Researcher: The target is nucleoid-associated protein CKL_3826 from Clostridium kluyveri: MARGGFPNFGGGGNMNNLMKQAQKFQKQMEDMQSELENKEFSATAGGEAITVVVNGKKQIVSIKIKPEVVDPEDVEMLEDLVLTACNQALKSAEDQTASEMKKLTGGLNIPGMF

The starting nanobody is: EVQLLESGGGEVQPGGSLRLSCAASGFTISDSTMSWYRQAPGKQREWVSVISSSGRILYAESVKGRFTISRDNAKNTLYLQMSSLRAEDTAVYYCAKFDKNARRITYYWGQGTLVTVKP

Predicted complex (target, then binder):
């Protein structure tokens, strides 16, 4: 039942090695994704008056606000700073996770991307 | 209609000074939180300074002690006095007003004014 000839070009042994390589790659991708999901990313606004930490699941883990930025007569400044820090932290998480996945995939395009 | 018009940019040597102006119309700047942002080529827009309606002022750490935000309520104009300028201060500077009445949180932006600090 063994095919003769060039095992690396069509033999059963080459197919097994390709399957093992695919399984290793999938395991590496799963491990990388899990590691990135637990990683934390931060950003600040207003000279560290606002610090936001997010994780790789795009969840906001913490928001720290210095009392000096809290003014009941001007909530708009606080809203602006919080919004800025949140968006910058989420952007950082997105960019770093995409960069790490690109390194693992060797630059493959992500299927379903616009 | 809210409009913001920046001016006062130009070329300057390291250590030099510039004053940026932002003429506002369609609203009263003393009733709003007003900010300066900047964007260097190839980088994200970065917050520089803010002055609240109550007069509270904050600066980015990178510009603290070198830049001064102020406003002239009679002229409805926001200012940024920049001193001790460095090459890393080269950017387009934008005046910004937070739009609390929009369905989505947005900002009104001016067109920007270019500041170039020669290396």
């Amino acid at each position: 039942m063994a095919r003769g000839g060039f095992p690396n070009f069509g033999g059963g042994g080459n197919m097994n090695n390709l399957m093992k390589q695919a399984q290793k790659f999938q395991k590496q991708m799963e491990d990388m994704q899990s590691e990135l999901e637990n990683k934390e990313f931060s950003a600040t606004a207003g000279g560290e008056a606002i610090t936001v930490v997010v994780n790789g699941k795009k969840q906001i883990v913490s928001i720290k606000i210095k009392p000096e930025v809290v003014d009941p007569e001007d909530v708009e400044m606080l809203e602006d700073l919080v919004l800025t820090a949140c968006n910058q932290a989420l952007k950082s998480a997105e960019d770093q996770t995409a960069s790490e996945m690109k390194k693992l995939t060797g630059g493959l395009n992500i299927p379903g991307m616009f | 209609e809210v409009q913001l018009l920046e001016s006062g940019g130009g070329e300057v040597q390291p250590g030099g000074s510039l004053r940026l102006s932002c003429a506002a119309s369609g609203f009263t700047i003393s009733d709003s939180t007003m900010s300066w942002y900047r964007q260097a080529p190839g980088k994200q827009r970065e917050w520089v300074s803010v002055i609240s309606s109550s007069g509270r002022i904050l600066y980015a750490e990178s510009v603290k002690g070198r830049f001064t935000i102020s406003r002239d309520n009679a002229k409805n104009t926001l200012y940024l006095q920049m001193s001790s300028l460095r090459a890393e201060d080269t950017a387009v500077y934008y005046c910004a007003k937070f739009d609390k009445n929009a369905r989505r949180i947005t900002y009104y932006w001016g067109q920007g004014t270019l500041v170039t600090v020669k290396p």

Modeller: All structures and effects on binding here are computed, not measured.

Researcher: What does Arg104→Gly/Thr106→Phe do in the binder's CDR3?

Modeller: It is expected to help, and the result becomes the parent for the next step. The starting design cannot be placed reliably on the target. Neither new residue makes a lasting contact, so contacts leave the gain unexplained.

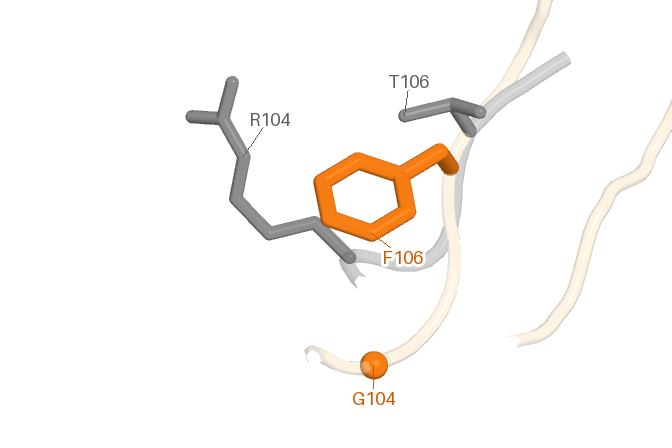
Arg104→Gly/Thr106→Phe, with old side chains gray and new ones orange; target residues, blue in close-ups, are too distant to appear here. In every panel, a dashed line is a polar contact in that particular model; the text goes by what most predictions agree on, which may be fewer bonds.

Researcher: And Thr33→Met/Met34→Ile/Lys100→Arg/Ile105→Asn, across CDR1 and CDR3?

Modeller: A predicted gain, and all four carry forward. The pose shifts, and position 33 trades a hydrogen bond to target Glu76 for packing against Asp80 and Leu81. Arg100 keeps lysine's salt bridge to target Glu79 and adds Asp80, plausibly because its broad charged group can span neighbouring acids. Position 105 stops packing on target Glu79 and Leu83, while 34 has no stable contact either way.

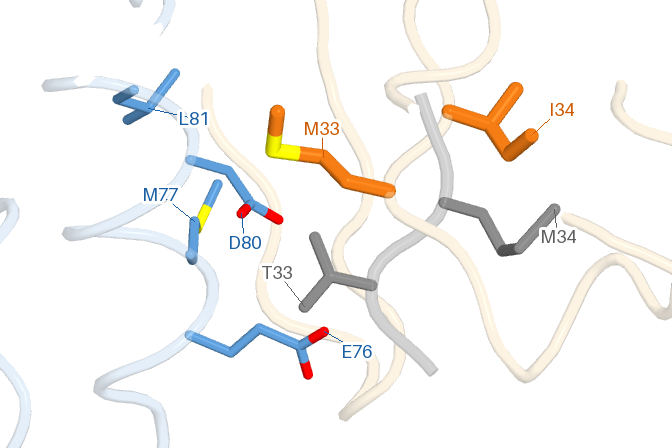
Thr33→Met/Met34→Ile beside target Glu76, Met77, Asp80 and Leu81.

Researcher: What about Ser54→Lys/Ala102→Arg?

Modeller: The pair is expected to help and joins the parent. In CDR2, serine's hydrogen bond to target Asp74 gives way to lysine packing there. Position 102 stays unengaged. Extra positive charge may suit this acidic surface, although neither residue forms a salt bridge.

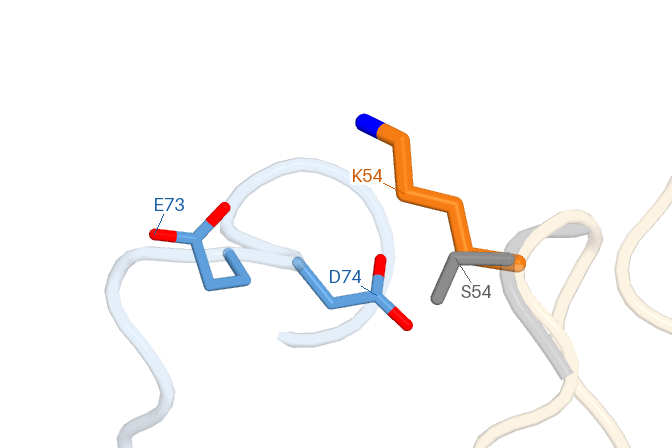
Ser54→Lys with target Glu73 and Asp74.

Researcher: How does Arg103→Tyr/Phe106→Ala fare?

Modeller: It is expected to hurt, so the parent stays. Tyr103 gains packing on target Asn87, but Ala106 only grazes Thr84, whereas phenylalanine lay against Leu83 and Asn87. Binder Phe98 also loses target Leu83. Removing the large ring probably costs more than the tyrosine adds.

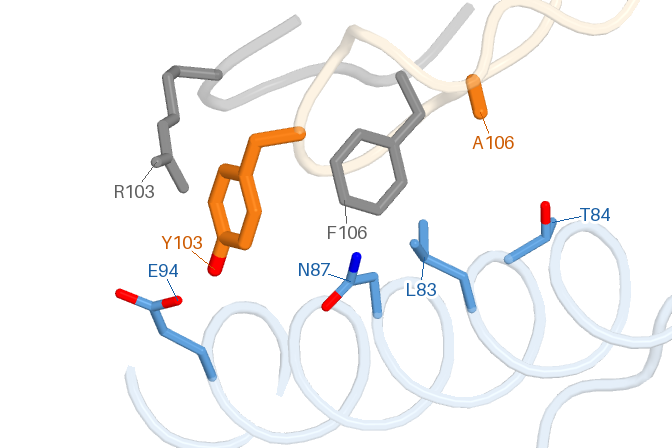
Arg103→Tyr/Phe106→Ala near target Leu83, Thr84, Asn87 and Glu94.

Researcher: And Ile29→Val/Arg103→Tyr/Tyr107→Asp?

Modeller: This step brings a slight predicted gain and is kept. Tyr103, unlike the arginine, makes a backbone hydrogen bond to target Asn87, and Gly104 gains one too. Binder Asn105 now bonds to target Gln88, and Arg100 reaches target Glu76. Perhaps offsetting this, Asp107 gives up tyrosine's hydrogen bond and packing with target Thr84. Position 29 in CDR1 remains uninvolved.

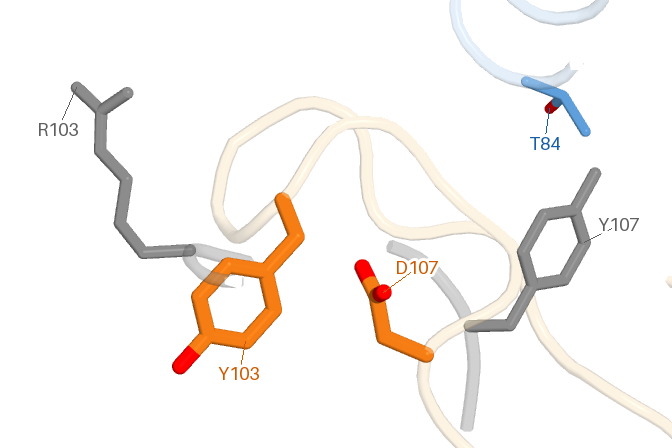
Arg103→Tyr/Tyr107→Asp with target Thr84.

Researcher: What follows from Arg56→Tyr/Gly104→Thr?

Modeller: A large predicted loss. In CDR2, Arg56 forms a salt bridge with target Asp71 and bonds to the backbone of Glu68. Tyrosine packs on target Asp71, Glu73, Asp74 and Met77, but offers the acids no countercharge. Thr104 also loses glycine's backbone bond to target Asn87, so either mutation could be responsible.

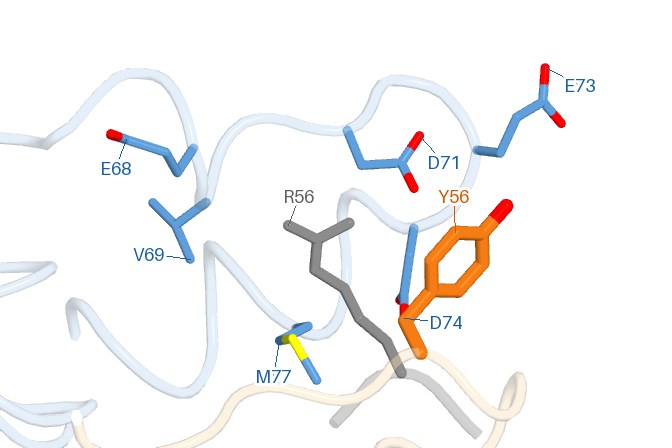
Arg56→Tyr among target Glu68, Val69, Asp71, Glu73, Asp74 and Met77.

Researcher: What about Arg100→His/Gly104→Arg?

Modeller: That is expected to hurt badly. The binder repositions, and His100 sits against target Thr84, Asn87 and Gln88, without arginine's salt bridges to Glu76, Glu79 and Asp80. Shorter and mostly neutral, histidine seems a poor partner for those acids. Position 104 loses its bond to target Asn87 as well.

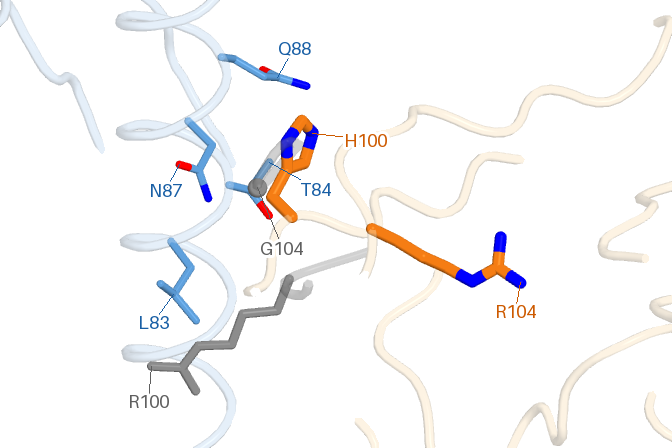
Arg100→His/Gly104→Arg near target Leu83, Thr84, Asn87 and Gln88, with the old binder laid onto the new pose.

Researcher: And Met33→Asn/Arg56→Ile/Gly104→Tyr?

Modeller: The predicted loss is large, with no dependable pose to inspect. Plausibly the design misses methionine's packing on target Asp80 and Leu81, arginine's charge beside Asp71, or glycine's flexibility near Asn87.

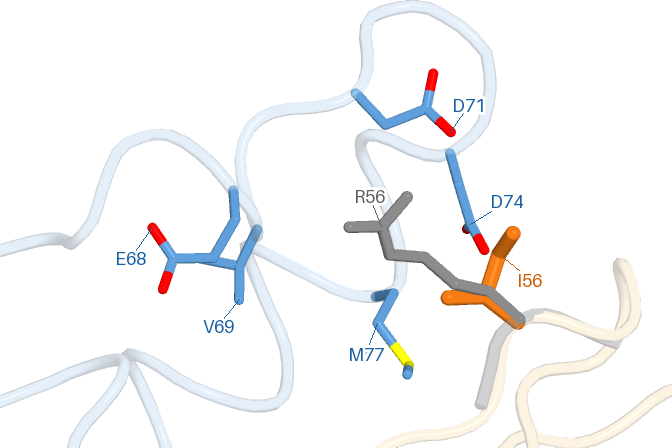
Arg56→Ile with target Glu68, Val69, Asp71, Asp74 and Met77.

Researcher: How about Gly104→Tyr/Asn105→Pro/Asp107→Leu, all in CDR3?

Modeller: Together they are expected to hurt. Pro105 packs on target Leu83 and makes a backbone bond to Asn87, but asparagine's bond to Gln88 disappears, as do the backbone bonds from binder positions 103 and 104. Leu107, replacing an unengaged aspartate, merely brushes target Thr84 and Gln88. The new contacts apparently fail to compensate.

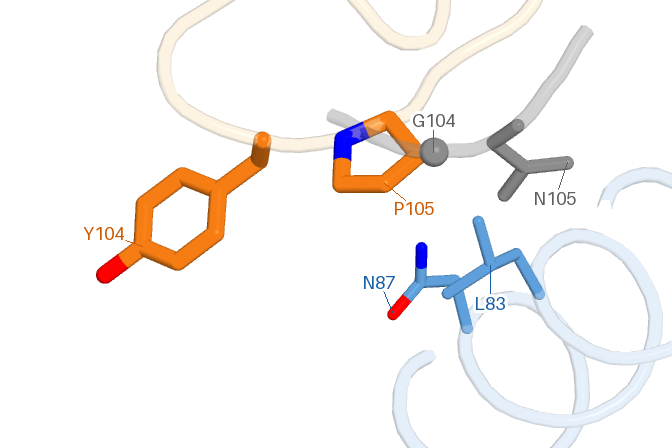
Gly104→Tyr/Asn105→Pro beside target Leu83 and Asn87, with the old binder overlaid on the new pose.

Researcher: What does Met33→Arg/Arg102→Ala/Gly104→Arg do?

Modeller: It gives a large predicted loss. Arg33 still lies against target Asp80 and bonds to Thr84, but leaves hydrophobic Leu81. Arg104 swaps the bond to target Asn87 for a salt bridge with Glu94, while position 102 remains unengaged. Binder Arg100 loses target Glu79, and Tyr103 its backbone bond. A new charge pair thus guarantees no predicted benefit.

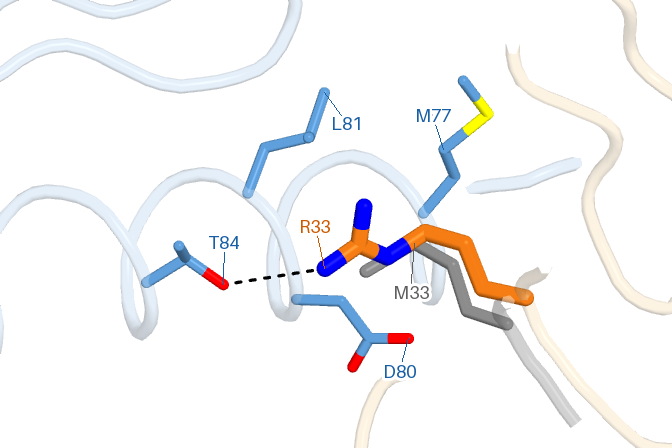
Met33→Arg with target Met77, Asp80, Leu81 and Thr84.

Researcher: And Phe98→Asn/Gly104→Thr/Phe106→Gln?

Modeller: This is expected to hurt greatly, and the binder's placement becomes uncertain. In the parent, Phe98 covers target Asp80 and Leu83, and Phe106 rests on target Thr84. Polar amides probably cannot replace those rings against the helix, though losing glycine may also contribute.

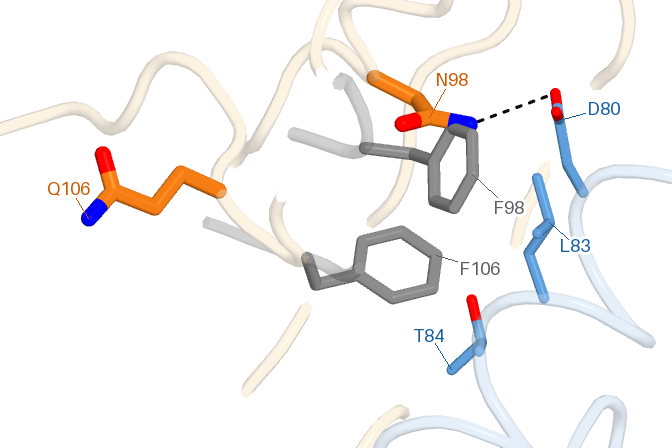
Phe98→Asn/Phe106→Gln near target Asp80, Leu83 and Thr84.

Researcher: What happens with Met33→Thr/Asn105→Ser?

Modeller: A large loss is predicted. In a shifted pose, Thr33 bonds to target Glu76 and touches Asp80, but no longer Leu81. Ser105 skims target Leu83 instead of bonding to Gln88. Binder Ser35 and Tyr37 gain hydrogen bonds, while framework Trp47 leaves target Gly47. The longer side chains may support the parent's arrangement.

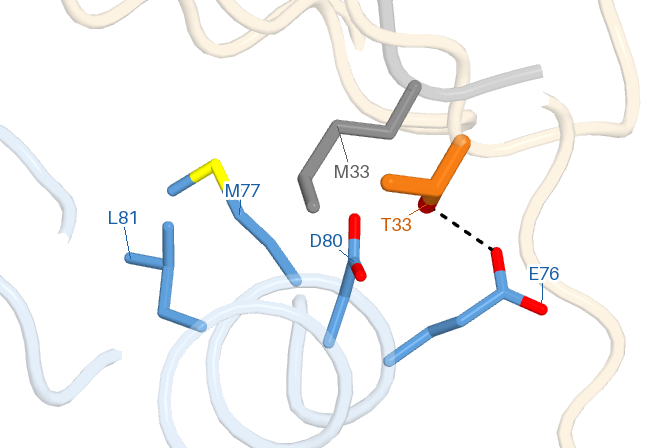
Met33→Thr beside target Glu76, Met77, Asp80 and Leu81.

Researcher: And Gly104→Arg/Phe106→Tyr?

Modeller: The pair is expected to hurt considerably. Arg104 scarcely reaches target Asn87, and Tyr106 grazes target Lys91 instead of packing on Thr84. Binder Tyr103 and Asn105 lose their hydrogen bonds, suggesting that the loop no longer sits snugly.

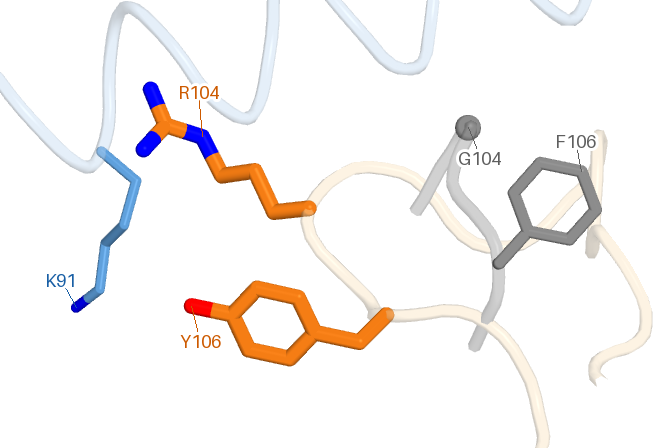
Gly104→Arg/Phe106→Tyr near target Lys91, with the old binder superimposed on the new pose.

Researcher: What about Met33→Thr/Arg100→Lys?

Modeller: Restoring these starting residues brings a large predicted loss and leaves no reliable pose. Lysine keeps the charge but may not span target Glu76, Glu79 and Asp80, while threonine may fall short of Leu81. Their effects cannot be separated here.

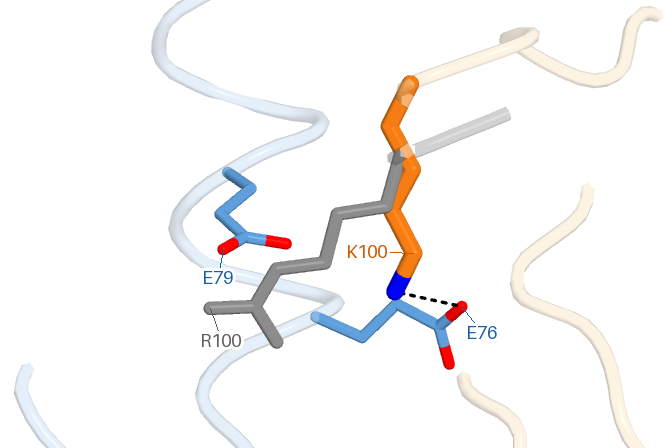
Arg100→Lys with target Glu76 and Glu79, the old binder laid onto the new pose.

Researcher: Which design is best overall?

Modeller: The parent from the fifth step, which combines the mutations of steps one, two, three and five. Its predicted gain over the start is large, with moderate confidence in the interface: EVQLLESGGGEVQPGGSLRLSCAASGFTVSDSMISWYRQAPGKQREWVSVISSKGRILYAESVKGRFTISRDNAKNTLYLQMSSLRAEDTAVYYCAKFDRNRYGNFDYWGQGTLVTVKP

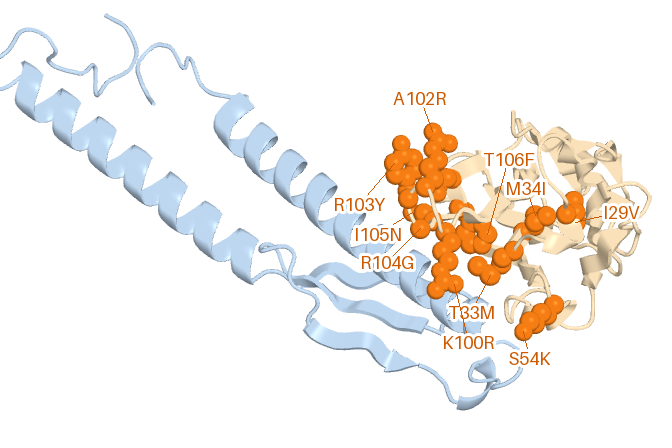
The final complex, with the target pale blue, the binder pale orange and side chains that differ from the start as orange spheres.

Researcher: What does this target want from a binder?

Modeller: The predictions favor well-placed positive charge: binder Arg100 against target Glu76, Glu79 and Asp80, Arg56 against target Asp71, and Lys54 beside target Glu73 and Asp74. They also favor hydrophobic packing, with binder Met33 on target Leu81, Phe98 on Leu83, Phe106 on Thr84, Leu58 on Met77, and Trp47 on Gly46 and Gly47. CDR3 does best with backbone bonds from Tyr103 and Gly104 to target Asn87, and with Asn105 bonding to target Gln88.

They disfavor replacing the arginines at 56 and 100, putting polar residues at 33, or removing the phenylalanine rings at 98 and 106. Every step that replaces Gly104 is a predicted loss, suggesting a need for smallness or flexibility there. Because the mutations always come in groups, each single-position preference remains an inference.